Interviewer: How does a nanobody grip a surface where positively charged lysines sit beside exposed aromatic and aliphatic side chains? That is the problem at this site on the ribonuclease P protein component from Fusobacteriales.

Target: MNTLKKNGEFQNIYNLGNKYFGNYSLIFFNKNKLEYSRFGFIASKKVGKAFCRNRIKRLFREYIRLNINKINDNYDIIIVAKKKFGENIEDLKYKDIEKDLNRVFKNSKII

Starting nanobody: QVQLQESGGGLVQPGGSLRLSCAASGFTSDDFLISWVRQAPGEGREWVSVITWETDLTYYVDSVKGRFTIARDNVKNTLYLLMDSLKSDDTAVYYCAKDELTPHGRAQTYWGQGTQVTVSS

Predicted starting complex, target first:
């Protein structure tokens, strides 16, 4: 699994037009010219308190760790939590997030 | 339905400042993002800045970081682009664009008509 060095800051995302919405997340993505993909995981303070935001980011990281081998090229990807994620945090499990992100990544042709 | 109208463009000298406005209406939810996108003559579109409306997260392309600021007024449903230290390379038509979820999960994009910014001595 490729280790993220910076969270929430991607200075090389030039095409903010490549984006896709899920029920609980949205992504910005671009192919990069590196030998590995880079990921940012973002949950703003408006999504919830620190414990909630940390759980959201952990769920995003878990998805990438378990699915990195399905990614078909090297991408820079920012995954952003929607407010609905924080509102439903008590009821959401990894499988719910996996289903949401699988749809987003498949429709974006990343997987 | 969704309507976007830009204003505030004009002719300005290098080093000058402008404030662009995007008056937006027809929203059914806050689950969208709005972008400032520019297009210079003979060039492709460049996404300059993005804001997530619901969560107020902002992103900027490197060429404008530190010079441009995206801002909004929730009461007026207006998006702003505050442009400082303008350069001739910033000359372009500036559009606001709104992206929201479709039933298929791909973003539906709505575009304004654009406002011309010209940076010339």
């Amino acid at each position: 699994m490729n280790t993220l060095k910076k969270n929430g800051e991607f200075q090389n995302i030039y095409n903010l037009g490549n984006k896709y919405f899920g029920n609980y997340s949205l992504i910005f993505f671009n192919k990069n010219k590196l030998e590995y993909s880079r990921f940012g995981f973002i949950a703003s303070k408006k999504v919830g308190k620190a414990f909630c935001r940390n759980r959201i980011k952990r769920l995003f990281r878990e998805y990438i760790r378990l699915n990195i081998n399905k990614i078909n090229d090297n991408y820079d990807i920012i995954i952003v939590a929607k407010k609905k994620f924080g509102e439903n945090i008590e009821d959401l499990k990894y499988k719910d997030i996996e289903k949401d992100l699988n749809r987003v990544f498949k429709n974006s042709k990343i997987i | 339905q969704v309507q976007l109208q830009e204003s505030g463009g004009g002719l300005v000298q290098p080093g000058g400042s402008l404030r662009l406005s995007c008056a937006a209406s027809g929203f059914t939810s806050d689950d969208f993002l709005i972008s400032w996108v520019r297009q210079a003559p003979g060039e492709g579109r460049e996404w300059v800045s993005v804001i997530t409306w619901e969560t107020d997260l902002t992103y900027y392309v490197d060429s404008v970081k530190g010079r441009f600021t995206i801002a909004r007024d929730n009461v007026k449903n207006t998006l702003y682009l505050l442009m400082d230290s303008l350069k001739s390379d910033d000359t372009a038509v500036y559009y606001c664009a709104k992206d929201e979820l479709t039933p298929h999960g791909r973003a539906q994009t709505y575009w304004g008509q654009g406002t011309q910014v010209t940076v010339s001595s």

Designer: Every structure and binding outcome here is predicted by a model, not measured. Numbering runs sequentially along each chain, without an antibody scheme. Each design is compared with the parent sequence, the best nanobody so far.

Interviewer: In CDR2, Thr55 makes a backbone hydrogen bond to target Ser44, and Leu57 rests against target Ile42 and Ser44. Is Thr55His/Leu57Asn an improvement?

Designer: No, a large predicted step backward, with no reliable binding pose. Losing leucine's nonpolar contact or accommodating histidine's ring could be responsible.

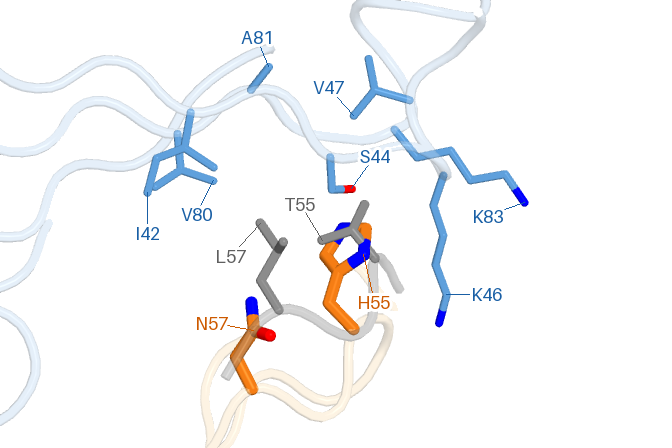
Thr55His/Leu57Asn near target Ile42, Ser44 and Lys46, with old side chains gray, new ones orange and target residues blue. Dashes in these pictures mark polar contacts in a single prediction; only those that persist from model to model count as bonds in the text.

Interviewer: Phe32 in CDR1 has no consistent target contact, and Arg106 in CDR3 grazes target Tyr20. Does Phe32Arg/Arg106Phe bind better or worse?

Designer: Far worse in the prediction, which cannot place the nanobody confidently. Those sparse contacts don't explain why.

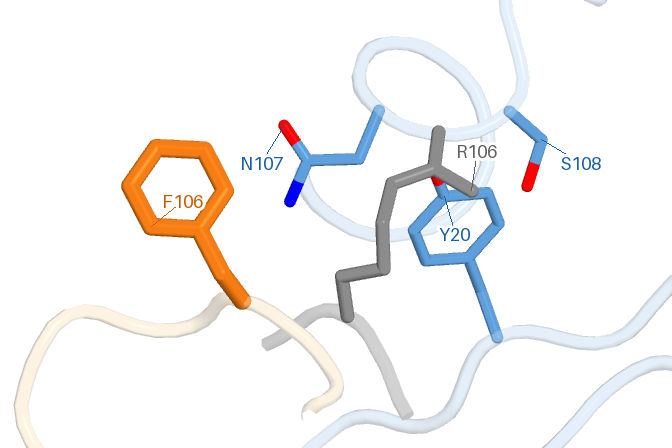
Arg106Phe beside target Tyr20 and Asn107.

Interviewer: Asp56 in CDR2 lies against target Lys46. Asp99 in CDR3 touches target Phe21 and forms a salt bridge with target Lys19. How would you classify Asp56Asn/Asp99Glu?

Designer: As predicted to enhance affinity, so it becomes the parent sequence. Asn56 only brushes Lys46, while Glu99 keeps both partners. Glutamate's longer reach may suit the bridge, but neither substitution is isolated.

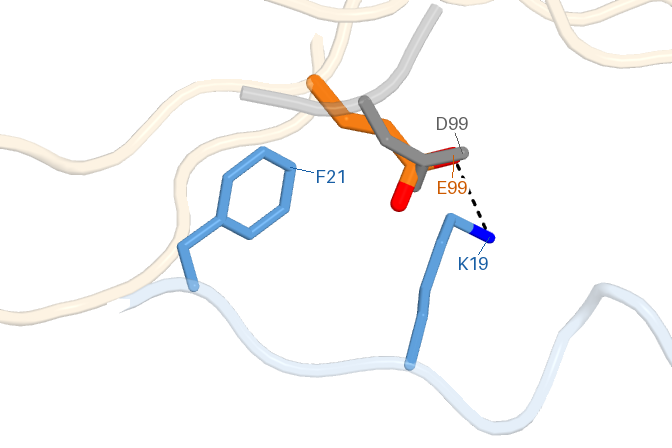
Asp99Glu with target Lys19 and Phe21.

Interviewer: Glu99Asp/Leu101Ala shortens that bridging acid and trims a CDR3 leucine touching target Phe21 and Gly22. Is that an improvement?

Designer: No, it is predicted to be roughly equal, so the parent sequence stays. Asp99 keeps the bridge and Ala101 still meets Phe21, suggesting that leucine's bulk is dispensable.

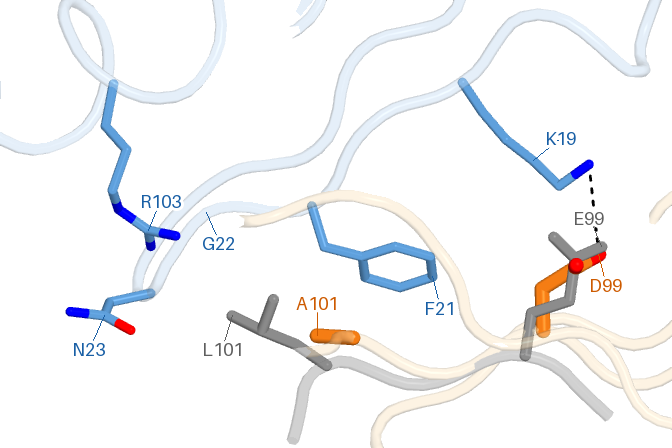
Glu99Asp/Leu101Ala near target Lys19, Phe21 and Gly22.

Interviewer: Leu57Tyr/Glu99Tyr replaces the leucine on target Ser44 and the acid paired with target Lys19. Better or worse?

Designer: Predicted binding drops sharply, leaving no dependable pose. Tyrosine cannot supply the negative charge, and either ring may crowd the interface.

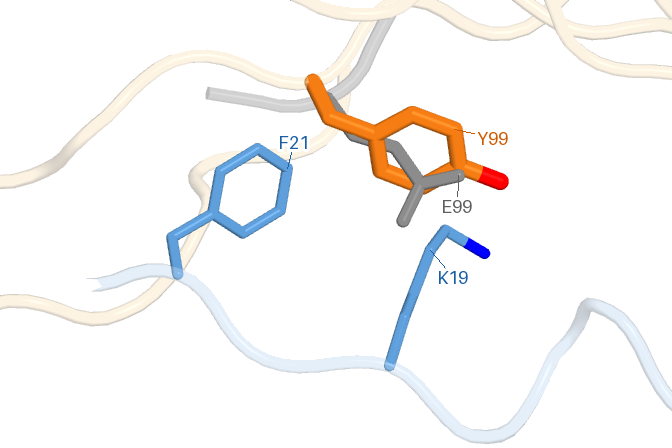
Glu99Tyr overlaid on the parent's pose, with target Lys19 and Phe21.

Interviewer: Glu54 in CDR2 leans on target Lys83. How does Glu54Asn/Glu99Leu classify, replacing both it and the partner of target Lys19?

Designer: Strongly affinity-reducing in the model, with the placement uncertain. Removing two acids probably weakens attraction to this lysine-rich surface.

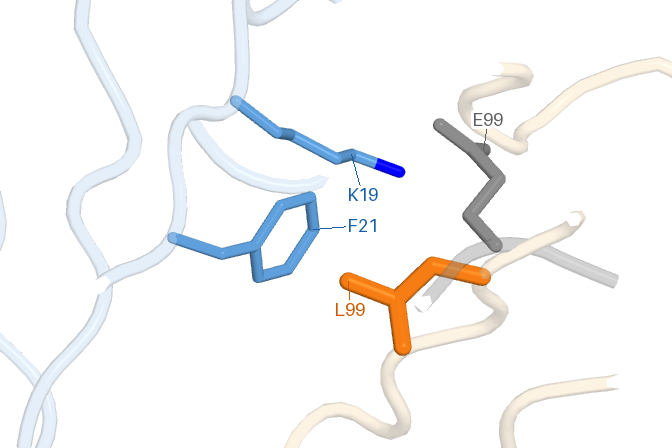
Glu99Leu beside target Lys19 and Phe21.

Interviewer: Leu57 meets target Ser44, while Glu100 in CDR3 skims target Phe21. Does Leu57Val/Glu100Arg improve matters?

Designer: No, it is a large computed setback, without a convincing complex. Valine has less reach, and arginine may be repelled by the target's positive charges.

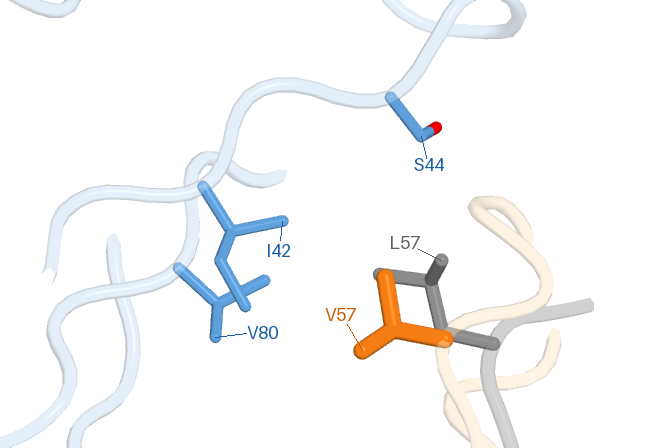
Leu57Val among target Ile42, Ser44 and Val80.

Interviewer: Glu99Phe/Gly105Trp changes the acid bridging to target Lys19 and a CDR3 glycine with no regular partner. If I order it, should I expect better or worse binding?

Designer: Expect much worse; no clear pose emerges. Phenylalanine cannot form the salt bridge, and tryptophan may restrict the loop's shape.

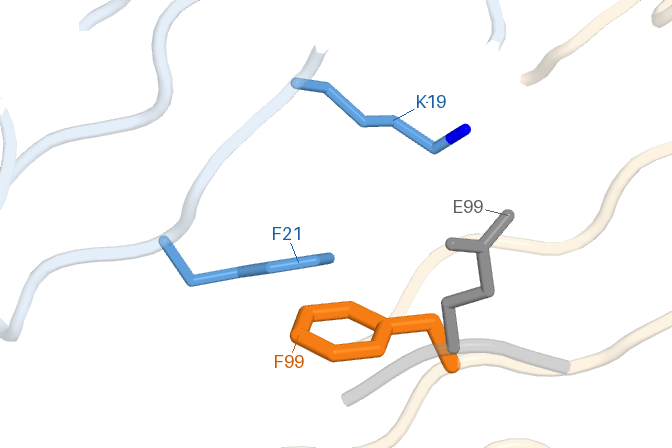
Glu99Phe overlaid on the parent's pose, with target Lys19 and Phe21.

Interviewer: Classify Glu99Ser/Leu101Ala, at the positions contacting target Lys19, Phe21 and Gly22.

Designer: Affinity-reducing, by prediction. The pose shifts, Ala101 touches Phe21, and Ser99 meets Lys19 without a salt bridge. Since Ala101 is tolerated alongside Asp99, the missing charge is the likely cause.

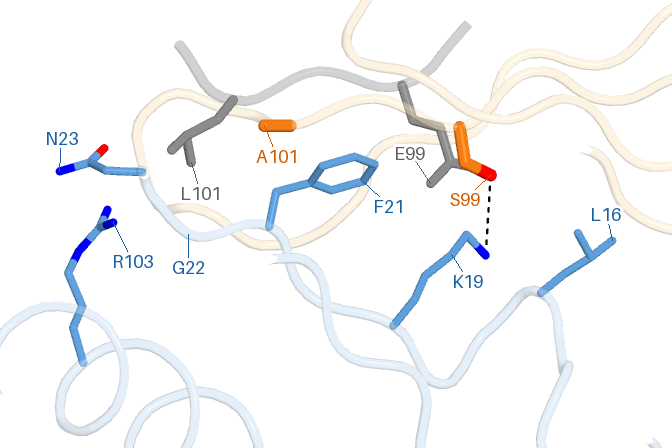
Glu99Ser/Leu101Ala near target Lys19, Phe21 and Gly22.

Interviewer: In the parent sequence's CDR2, Val50 contacts target Leu16 and Thr55 contacts target Lys46. Is Val50Met/Thr55Tyr a step forward?

Designer: No, a long step backward in the model, which finds no trustworthy arrangement. Both side chains grow, perhaps beyond the room available.

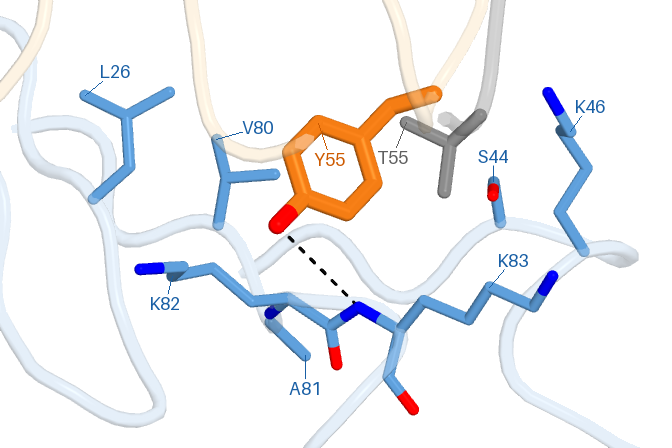
Thr55Tyr with target Ser44, Lys46 and Lys83.

Interviewer: Glu54Tyr/Thr58Ser changes the acid against target Lys83 and a CDR2 threonine without a stable contact. Better or worse?

Designer: Much worse, the prediction says, and the pose is unresolved. Losing an acid beside lysine is a plausible cause, though Ser58 could contribute.

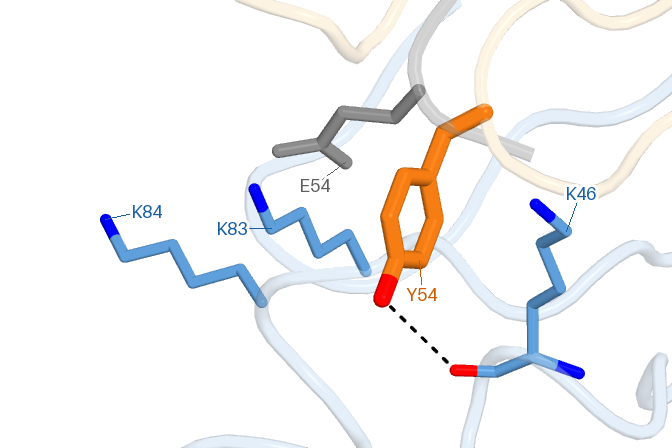
Glu54Tyr near target Lys46, Lys83 and Lys84.

Interviewer: Where would you class Glu54Tyr/Glu100Phe, replacing that same acid and the one grazing target Phe21?

Designer: As strongly affinity-reducing in the prediction, again without a reliable pose. Both Tyr54 designs fare badly, which casts suspicion on that substitution without isolating it.

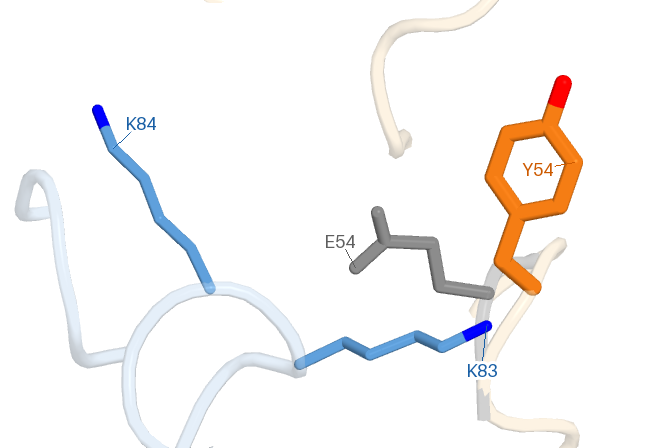
Glu54Tyr overlaid on the parent's pose, with target Lys83 and Lys84.

Interviewer: Asp31 in CDR1 forms a salt bridge with target Lys82, and Leu101 touches target Phe21 and Gly22. Is Asp31Leu/Leu101Ile an improvement?

Designer: No, predicted binding falls steeply and the placement is doubtful. Leucine cannot pair with lysine's charge, and isoleucine's branching near the backbone may also fit poorly.

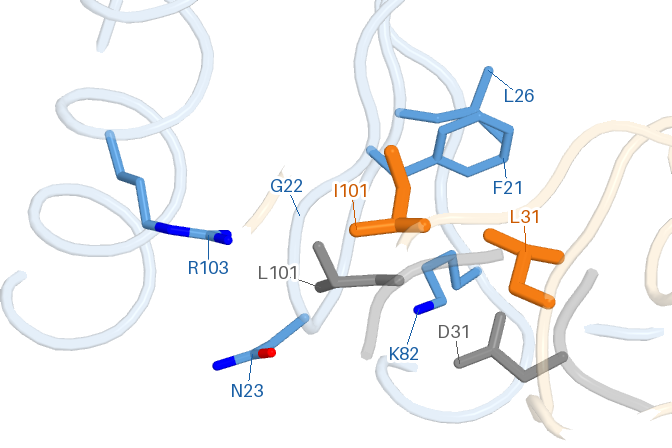
Asp31Leu/Leu101Ile with target Phe21, Gly22 and Lys82.

Interviewer: Leu33 in CDR1 nestles among target Lys19, Phe21 and Leu26, and Glu99 bridges to that lysine. Is Leu33Trp/Glu99Asp better or worse?

Designer: Far worse as modelled, with no credible pose. Asp99 is tolerated in other designs, so an oversized tryptophan is the likelier culprit.

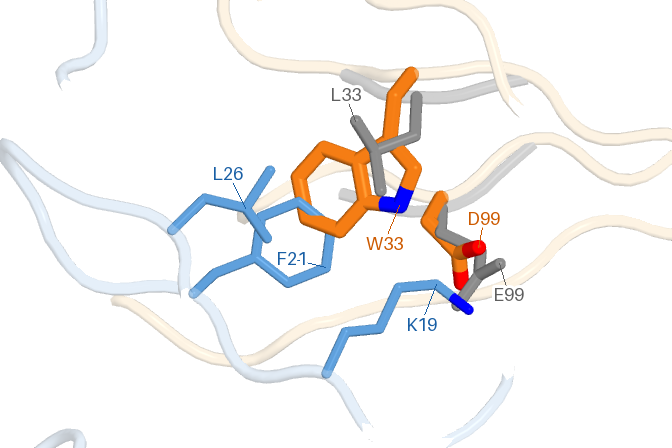
Leu33Trp/Glu99Asp overlaid on the parent's pose, with target Lys19, Phe21 and Leu26.

Interviewer: Classify Asp31Gln/Leu101Val, which changes the acid paired with target Lys82 and the leucine on target Phe21 and Gly22.

Designer: It is predicted to reduce affinity greatly. Gln31 hydrogen-bonds to Lys82, and Val101 still touches Phe21. A neutral hydrogen bond may be a poor replacement for the salt bridge, but valine branches like isoleucine, so both explanations remain open.

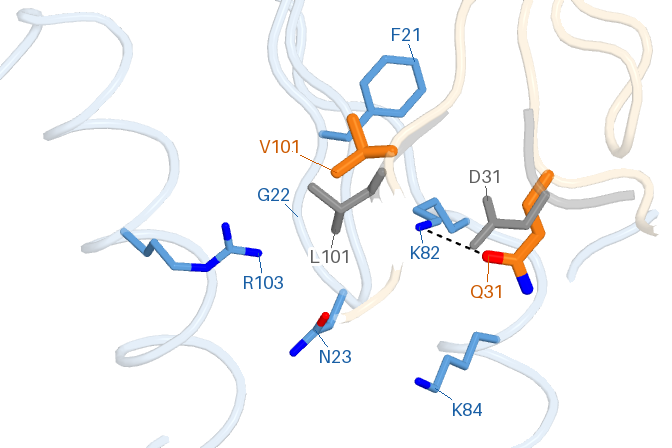
Asp31Gln/Leu101Val near target Phe21, Lys82 and Lys84.

Interviewer: Leu101Pro/His104Thr changes that same leucine and a CDR3 histidine with no lasting target contact. Is it an improvement?

Designer: Yes, a predicted improvement, and the new parent sequence. Pro101 stays on target Phe21. Backbone hydrogen bonds appear from binder Thr104 to target Asn107, binder Pro103 to target Arg103, and binder Gly105 to the main chain of target Phe21. Proline may hold the loop in a shape that allows them, though threonine could matter as much.

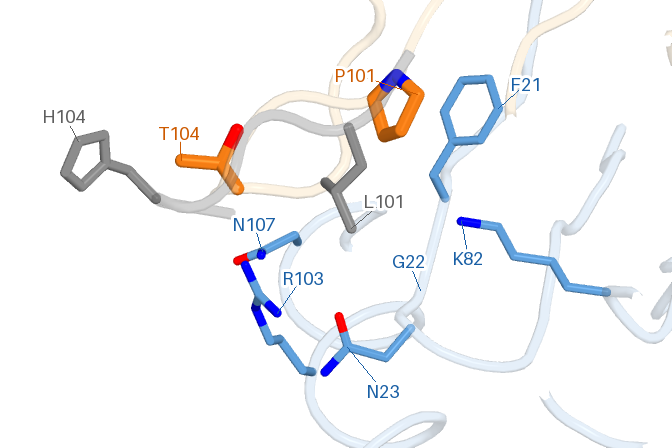
Leu101Pro/His104Thr with target Phe21, Arg103 and Asn107.

Interviewer: Glu54 rests on target Lys83 and hydrogen-bonds to its backbone, while Asn56 brushes target Lys46. Does Glu54Asp/Asn56Asp bind better or worse?

Designer: Neither; it is predicted to be about the same and is not kept. Asp54 preserves both contacts, Thr55 also reaches Lys83, and Asp56 forms a salt bridge with Lys46. The cost of stripping water from those charges may offset their attraction.

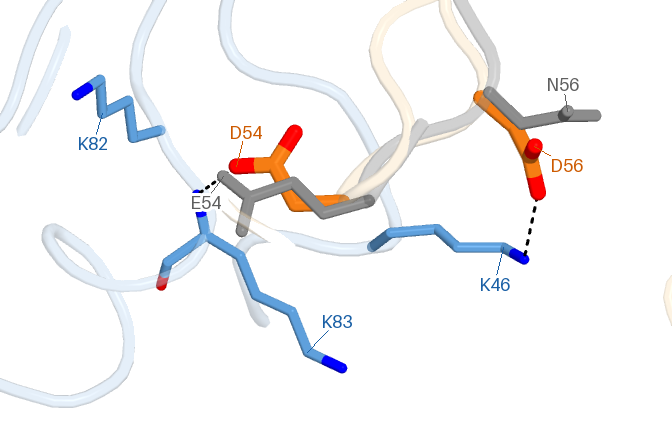
Glu54Asp/Asn56Asp beside target Lys46, Lys82 and Lys83.

Interviewer: Ile34 in CDR1 has no persistent target contact, and Glu54 still engages target Lys83. How does Ile34Met/Glu54Asp classify?

Designer: Affinity-enhancing in the prediction, so both substitutions are kept. Asp54 retains its contacts and Thr55 again reaches Lys83, while Met34 gains no steady partner. The preceding design shares those features without benefit, so contacts don't explain the gain. Methionine might act through the nanobody's internal packing.

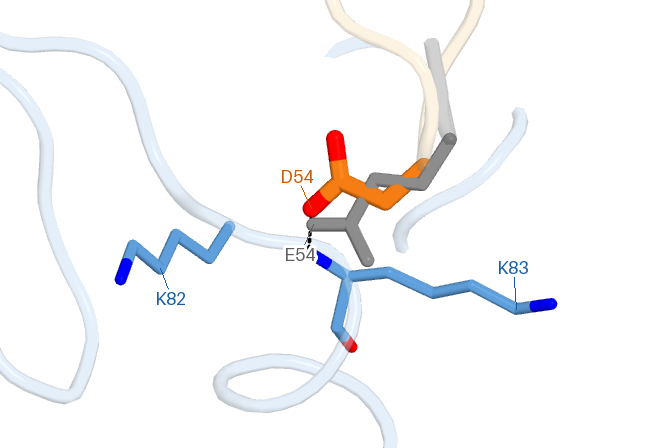
Glu54Asp with target Lys82 and Lys83.

Interviewer: Which design comes out best overall?

Designer: The one carrying Ile34Met/Glu54Asp/Asp56Asn/Asp99Glu/Leu101Pro/His104Thr. It is predicted to bind far better than the start, with a confidently modelled interface.

Its sequence: QVQLQESGGGLVQPGGSLRLSCAASGFTSDDFLMSWVRQAPGEGREWVSVITWDTNLTYYVDSVKGRFTIARDNVKNTLYLLMDSLKSDDTAVYYCAKEEPTPTGRAQTYWGQGTQVTVSS

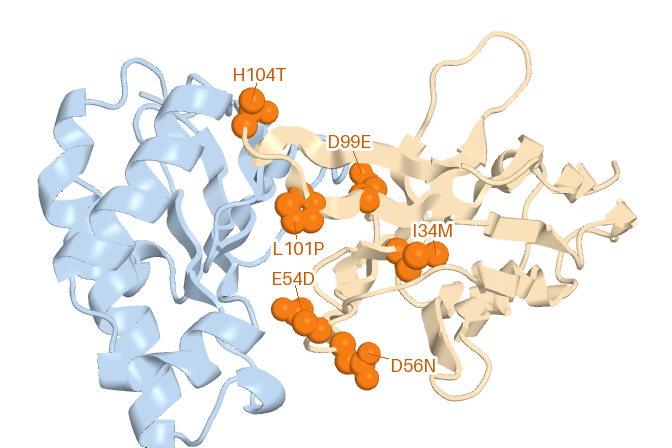
The whole final complex, with the target pale blue, the binder pale orange and side chains that differ from the start as orange spheres.

Interviewer: So what does this target want from a binder?

Designer: The predictions favor acids facing its lysines. The clearest case is glutamate or aspartate at binder position 99 for target Lys19. Likewise, Asp31 pairs with target Lys82 and Lys84, and an acid at 54 engages target Lys83, although charge at 56 appears optional.

They also favor keeping the nonpolar contacts: binder Leu33 against target Phe21 and Leu26, and binder Val50, Tyr59 and framework Trp47 around target Leu16. Binder Thr55 and Leu57 supply close packing in CDR2. In CDR3, Pro101 together with Thr104 is preferred, with the loop making backbone hydrogen bonds to the target.

They disfavor designs that remove the acids at 31, 54 or 99, or put larger side chains at 33, 50, 55 or 57, though paired substitutions leave each position's share uncertain.